# Mutating a nanobody against the helical surface of a Bacillaceae transposase

The starting design is a 115-residue nanobody (VHH) that lies across the helices of a transposase from Bacillaceae, of which the sequence used here may be a single domain. All structures and binding effects described below are computed predictions, and none has been measured.

Target sequence: MPYHKNKMAAFEAAQNGMRKVTDVYVNLQAMKHDPEFGREVKRFWEEINEAYQQVENADEVASEHQREQLSEFRETLKQYVSELNEYNDLR

Starting nanobody: EVQLVESGGGLVQAGESLRLSCAASGSISSFTTMGWYRQPPGKQREGVAAILSSGTAGYAESVKGRFAISKANAKNTVYLQMNSLRPEDTAVYYCKVRIGSRSYWGQGTQVTVSS

A model of the two together, with the target as the first chain:
Amino acid sequence: MPYHKNKMAAFEAAQNGMRKVTDVYVNLQAMKHDPEFGREVKRFWEEINEAYQQVENADEVASEHQREQLSEFRETLKQYVSELNEYNDLR
Amino acid sequence: EVQLVESGGGLVQAGESLRLSCAASGSISSFTTMGWYRQPPGKQREGVAAILSSGTAGYAESVKGRFAISKANAKNTVYLQMNSLRPEDTAVYYCKVRIGSRSYWGQGTQVTVSS
């Protein structure tokens, strides 16, 4: 019942999760030698996990158009994780 | 193979605005992430802004509120609107795009902000 009334809210939550993780992702690439880097990496993992959950929740009630966008979000999250794993090679 | 060409750099005074463009040789609707990076003099390259295919955008803290990333799919172009420029924003600005596991970089455009 709640989810059919809040179809747009679930998709908007996934969008907001992607904004938050994208902010942290970009900011990490500005902080390579910053003393706060480790804290920001921890925040990155927290935001990644939250964004995955929000995408999964939205996918349960998504329209076909929304499902396509959620698939792109999922691929982007995978890409962020892959890039973080190779972060020490950034110059 | 994707080719990226940045333009719109130049010399401006503090407080002024510039708009950078990154024209891509392929359809940008197929890119998962598009972004702007910069390399200040004597420093390592750093992230500035990224935009997803959906239009969702993220920013480095140092530029949030002043810079805006956008895209125009019909023009295969990614933009960076840079407002309230400061001397600290002086850098070579690079466009980067990602398709799957591959990334592509432009050659860069110089932005110089004098006081």

Residues are numbered sequentially along each chain, without an antibody numbering scheme. The binder's CDR2 bridges two helical stretches: L52 rests on target M18 and T76, T56 on target M18 and R19, and S54 on target F73, while S53 hydrogen-bonds to target E72 and the Y59 backbone to target D23.

The framework extends this footprint. Binder Y37, E46 and G47 meet target Q29 and A30, the E61 backbone bonds to target N27, and K64 forms a salt bridge with target D23. In CDR3, K96 and R98 both pair with target E83. Each mutant is compared with its parent, the best design up to that point.

## A50P/S54R

The CDR2 mutant A50P/S54R is disfavored by the calculation. In the parent, A50 grazes target T22 and V26, and S54 lies against target F73. The mutant cannot be placed reliably, so its contacts are unknown. Proline may distort the strand leading into the loop, or arginine may be too bulky at its tip.

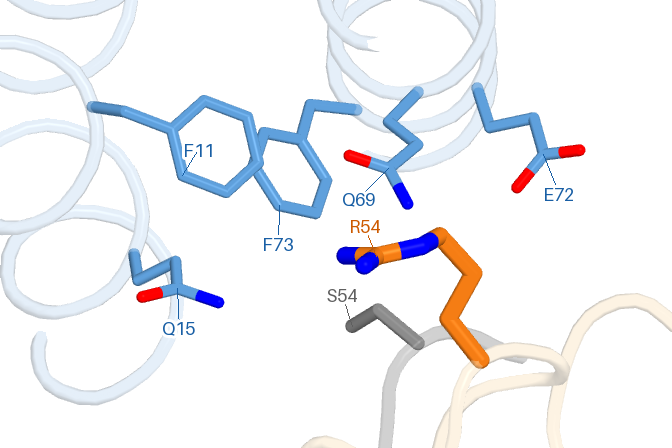
S54R near target Q15, E72 and F73, with the old side chain in gray, the new one in orange and target residues in blue. The close-ups each come from a single predicted structure, whose polar contacts are dashed; the description keeps to bonds found in a majority of the models.

## T33I/L52I

T33I/L52I is expected to help greatly and becomes the parent. In CDR1, T33 only brushes target T76 and Q79, whereas I33 nestles against target Y25, Q79 and Y80. Exchanging a hydroxyl for hydrocarbon plausibly suits the two aromatic rings. In CDR2, I52 keeps target T76 but loses M18. Binder T32 also gains packing with target T76 and Q79, and A50 with target Y25. The contacts point toward I33, although the two mutations are not separated.

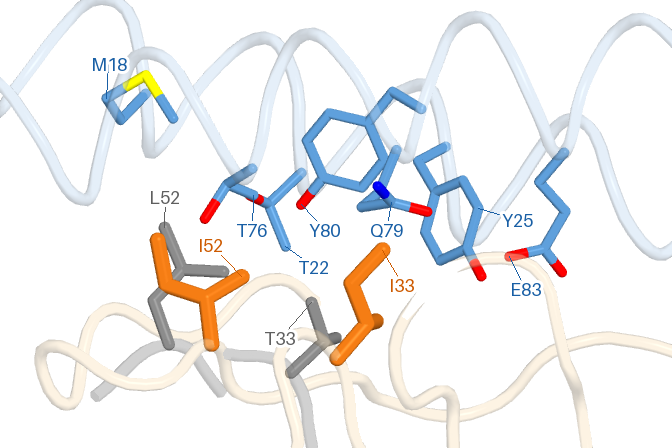
L52I and T33I among target M18, Y25, T76, Q79 and Y80.

## G58N/G100Y

The calculation strongly disfavors G58N/G100Y. Both parental glycines skim the surface, G58 of CDR2 at target T22, D23 and V26, and G100 of CDR3 at target Q79. No dependable arrangement emerges for the mutant. Having no side chain may be what lets one or both positions approach the helices.

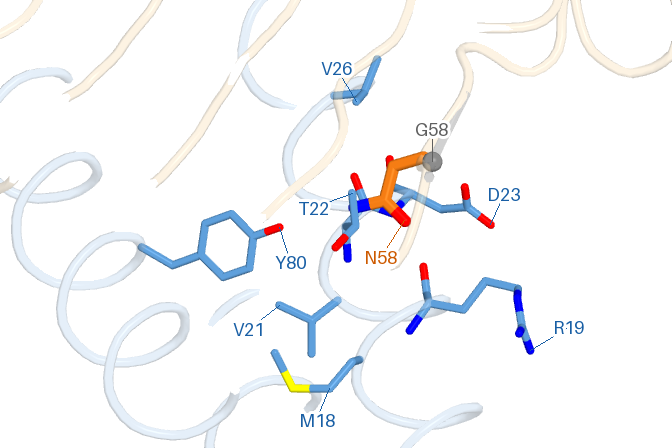
G58N laid onto the parent's pose, beside target T22, D23 and V26.

## S54P/T56I

S54P/T56I is favored by the calculation, and both CDR2 mutations are carried forward. T56 covers target M18 and R19, and I56 adds target Q15 and F73, suggesting that the larger nonpolar group fills the space between the helices better. P54 gives up serine's faint contacts with target E72 and F73, though it might stiffen the loop.

CDR1 also readjusts. S30 hydrogen-bonds to target E72, F31 meets target E75 and bonds through its backbone to target Q79, and T32 loses its packing.

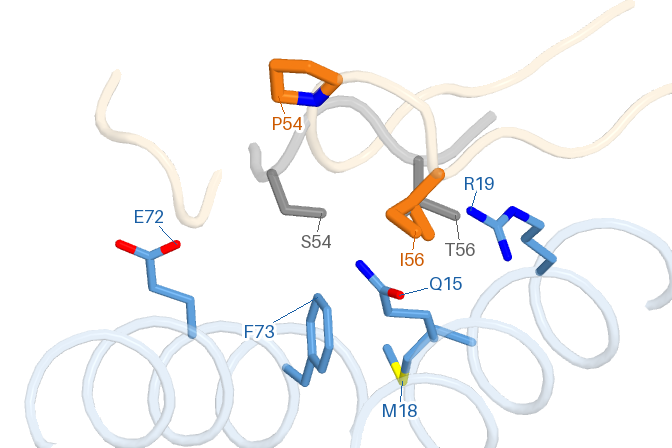
T56I and S54P with target Q15, M18, R19, E72 and F73.

## S30G/S53N/R98T/S101G

S30G/S53N/R98T/S101G is expected to help and replaces the parent. In CDR3, R98 has salt bridges to target E83 and E86 and a hydrogen bond to target S82, while T98 simply leans on target Q79. G30 loses the bond to target E72, and N53 and G101 remain peripheral.

In exchange, T32 regains target T76 and Q79 and P54 settles on target F73, although F31 loses its contacts and I33 its packing with target T76. Better seating of the loops may outweigh the lost salt bridges, which often contribute little when exposed to water. No single mutation can be credited.

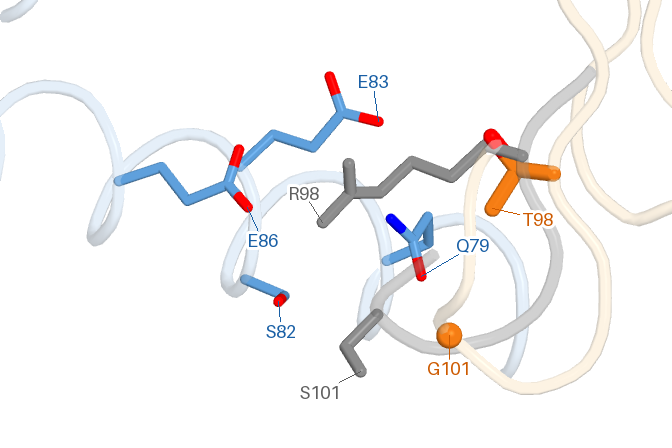
R98T and S101G facing target Q79, S82, E83 and E86.

## I33S/A57P

I33S/A57P is expected to hurt badly. The parent's I33 sits against target Y25, Q79 and Y80, and A57 of CDR2 lightly meets target R19, T22 and D23. The mutant has no reliable placement. Serine is probably too small and polar to cover the tyrosines, and proline may also strain CDR2.

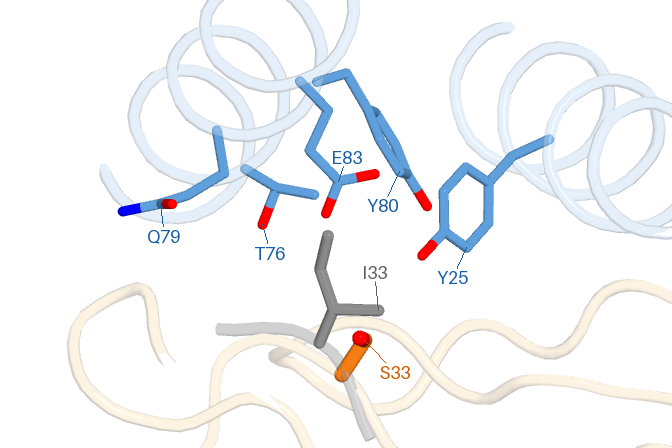
I33S beside target Y25, Q79 and Y80.

## A50S/P54Q/A57R/G58E

The CDR2 combination A50S/P54Q/A57R/G58E is heavily disfavored. It puts polar groups where A50 meets target Y25 and P54 meets target F73, and long charged chains where A57 and G58 skirt target T22 and D23. Its position on the target is uncertain. Crowding, or repulsion between binder E58 and target D23, could contribute.

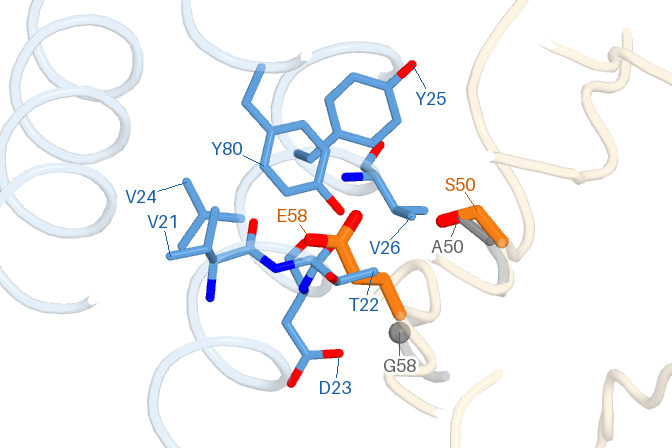
G58E and A50S laid onto the parent's pose, near target T22, D23, Y25 and V26.

## I52L/N53S/A57P/G101S

The calculation disfavors I52L/N53S/A57P/G101S by a wide margin. Local contacts explain little: L52 still reaches target M18 and T76, S53 and P57 stay marginal, and S101 loses a faint touch on target Q79. P54 gains target E72, but T32 releases target Q79 and the Y59 backbone loses its bond to target N27. Proline at 57 may disturb the neighboring backbone.

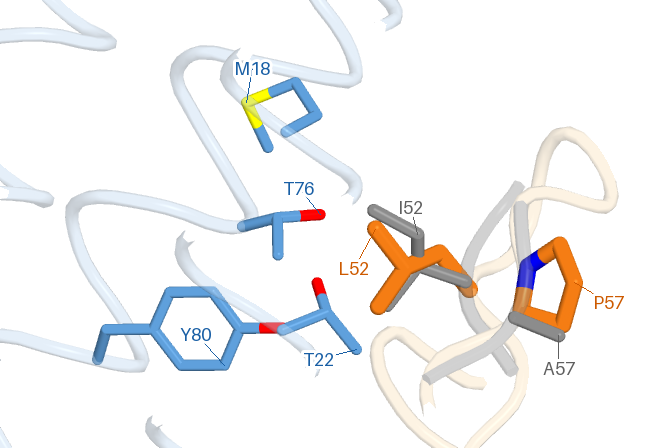
I52L and A57P with target M18, T22, T76 and Y80.

## I52L/N53S

On its own, the pair I52L/N53S is expected to hurt. L52 holds target T76 but not M18, and S53 retains only a light contact with target E72. Again P54 gains target E72 and T32 loses target Q79. Isoleucine's branching may fit this site better than leucine's. The penalty is smaller than in the previous mutant, implying that A57P, G101S or both add to it there.

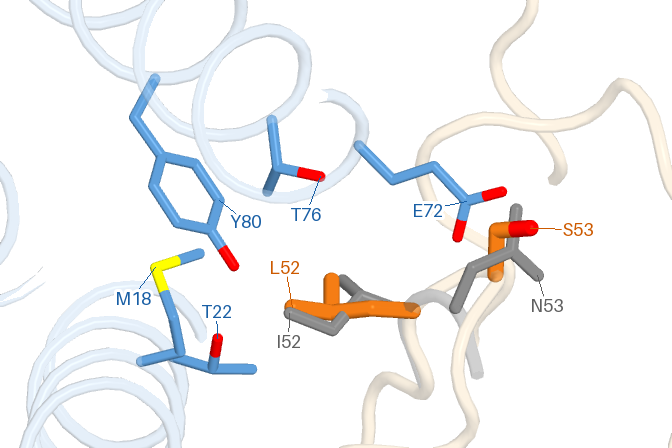
I52L and N53S near target M18, E72 and T76.

## T32S/I33S/I56D/Y59M

T32S/I33S/I56D/Y59M is strongly disfavored. It trims both CDR1 side chains that lie on target Q79, replaces Y59, whose backbone bonds to target D23 and N27, and puts a charge where I56 covers target M18 and F73. No trustworthy complex results. Losing both isoleucine patches is a likely cause, particularly since aspartate is costly to withdraw from water.

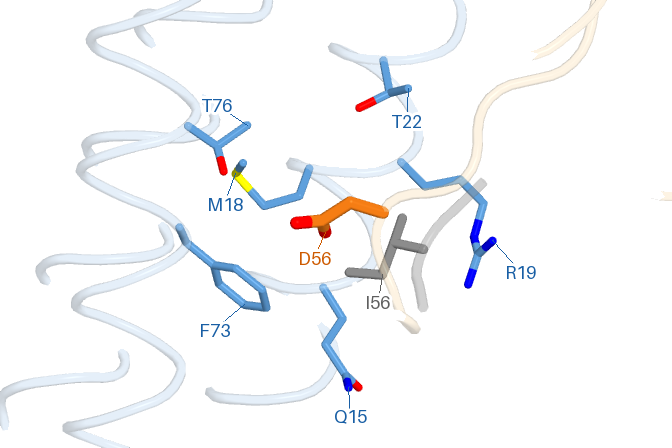
I56D among target Q15, M18, R19 and F73.

## T32S/I52T

T32S/I52T is expected to hurt considerably. S32, lacking threonine's methyl group, keeps target Q79 but loses T76. The shorter, more polar T52 keeps target T76 but loses M18. The Y59 backbone bond to target N27 also disappears, while P54 gains target E72. Small amounts of nonpolar surface appear to matter in this region.

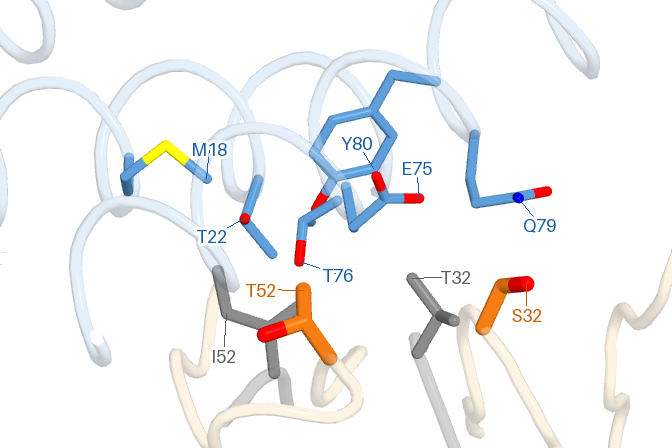
I52T and T32S with target M18, T76 and Q79.

## N53S/Y59F

The calculation disfavors N53S/Y59F. Position 53 stays at the rim, now near target Q69 and F73, and F59 preserves the backbone bonds to target D23 and N27. Binder G55 gains a backbone bond to target R19, but T32 lifts off target T76 and Q79, and P54 off target F73. The lost packing may outweigh the new bond.

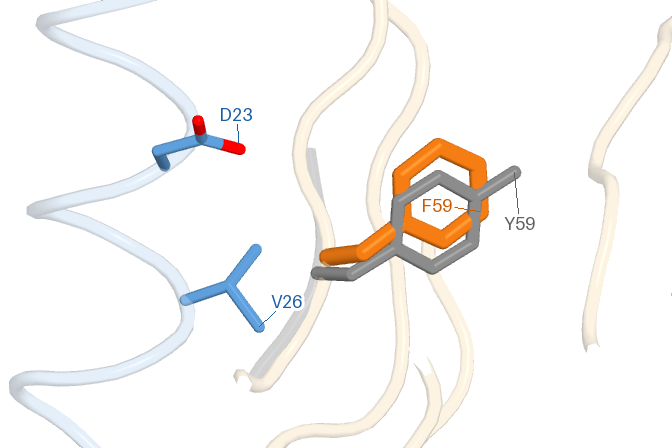
Y59F beside target D23 and V26.

## I33R/P54G/Y59K/G101L

I33R/P54G/Y59K/G101L is expected to hurt severely. R33 still lies along target Y25 and Y80, and it forms a hydrogen bond with target Q79 and a salt bridge with target E83. K59 keeps the backbone bonds, L101 presses on target Q79, and G54 loses target F73. The added contacts evidently do not compensate, perhaps because partly burying arginine is costly or because glycine loosens CDR2.

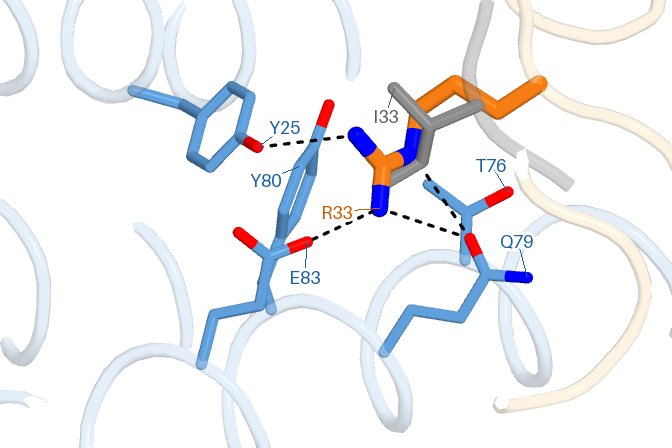
I33R with target Y25, Q79, Y80 and E83.

## N53M/Y59F

N53M/Y59F is disfavored by the calculation. Whereas N53 hardly reaches the target, M53 lies on target Q69 and F73, and P54 loses its own contact with that phenylalanine. F59 retains its backbone bonds, and new hydrogen bonds join G55 to target R19 and T98 to target E83. These contacts do not readily explain the outcome.

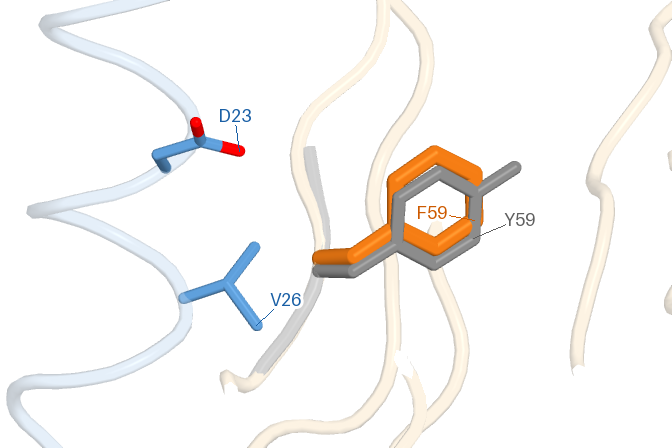
Y59F near target D23 and V26.

## A50Y/G101S

A50Y/G101S is expected to hurt. Small A50 fits against target Y25, whereas Y50 extends over target T22, D23 and V26, hydrogen-bonding to D23 and the target R19 backbone. S101 remains marginal. The nanobody shifts, gaining framework contacts through Y37 and R45, but T32 loses target T76 and I33 loses target Q79 and Y80. The large ring seems to buy its contacts at the expense of CDR1.

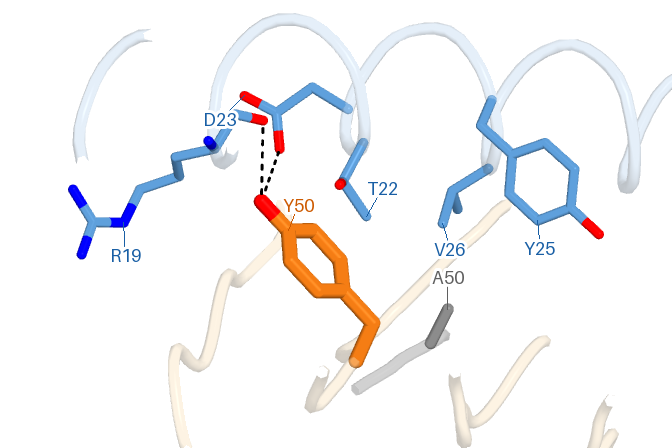
A50Y among target R19, T22, D23, Y25 and V26.

## I52V/N53D

The calculation sharply disfavors I52V/N53D. Valine, one carbon smaller, retains target T76 but no longer reaches M18. D53 stays loosely beside target E72 and F73, and P54 gains target Q69. Poorer filling at 52 and repulsion between binder D53 and target E72 are both plausible causes.

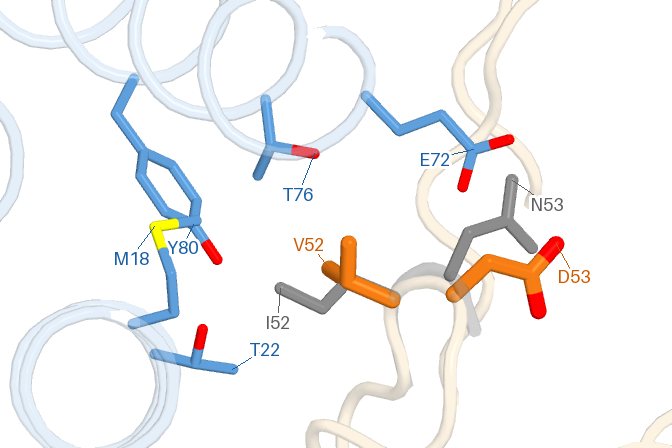
I52V and N53D with target M18, E72 and T76.

## P54N/Y59F

P54N/Y59F is expected to hurt. N54 takes over proline's contact with target F73, and F59 keeps the backbone bonds to target D23 and N27, so the contacts offer no explanation. Proline's rigidity or the tyrosine hydroxyl may matter. Every mutant containing Y59F is disfavored, but each carries a second mutation.

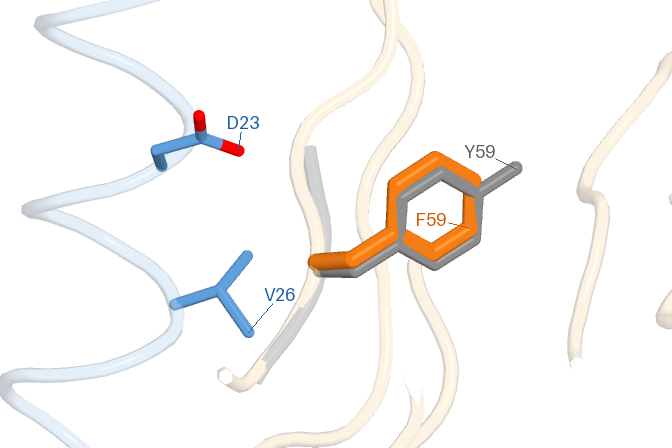
Y59F alongside target D23 and V26.

## P54D/I56R/G58R/T98Y

P54D/I56R/G58R/T98Y is strongly disfavored by the calculation. Charges replace P54 and I56, which both rest on target F73, arginine replaces G58, and a bulky ring replaces T98 at target Q79. The mutant yields no credible placement. Crowding and repulsion between the new arginines and target R19 are possible reasons.

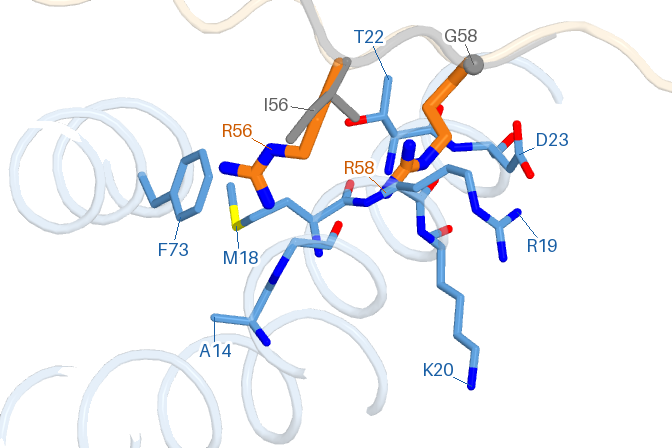
G58R and I56R laid onto the parent's pose, near target M18, R19, D23 and F73.

## The resulting design

The best design overall is the parent established by S30G/S53N/R98T/S101G. It carries S30G/T33I/L52I/S53N/S54P/T56I/R98T/S101G, is strongly favored over the start by the calculation, and has a confidently predicted interface.

Final nanobody: EVQLVESGGGLVQAGESLRLSCAASGSISGFTIMGWYRQPPGKQREGVAAIINPGIAGYAESVKGRFAISKANAKNTVYLQMNSLRPEDTAVYYCKVTIGGRSYWGQGTQVTVSS

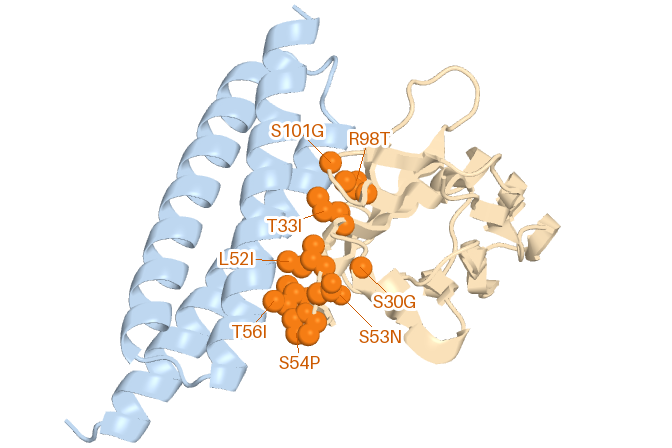
The whole final complex, with the target in pale blue, the binder in pale orange and side chains that differ from the start as orange spheres.

## What the predictions favor

The predictions favor branched nonpolar side chains at the heart of this interface: binder I33 against target Y25, Q79 and Y80, I52 against target M18 and T76, and I56 against target Q15, M18, R19 and F73. Compact residues complete the fit, with T32 on target T76 and Q79, A50 on target Y25, P54 on target F73 and T98 on target Q79.

Around this core, the favored design keeps polar anchors. The Y59 backbone bonds to target D23 and N27, the E61 backbone to target N27, and Y37 to target Y25, while K64 and K96 pair with target D23 and E83 respectively. Framework Q44 and E46 rest on target H33 and A30.

Because mutations arrive in groups, preferences at single positions remain inferences. The calculation disfavors combinations that shrink the isoleucines or make them polar or charged, enlarge A50 or G58, put proline at 50 or 57, or replace N53, P54 or Y59. Extra hydrogen bonds and salt bridges do not rescue such mutants. It favors a close nonpolar fit that keeps CDR1 and CDR2 seated on the helices together.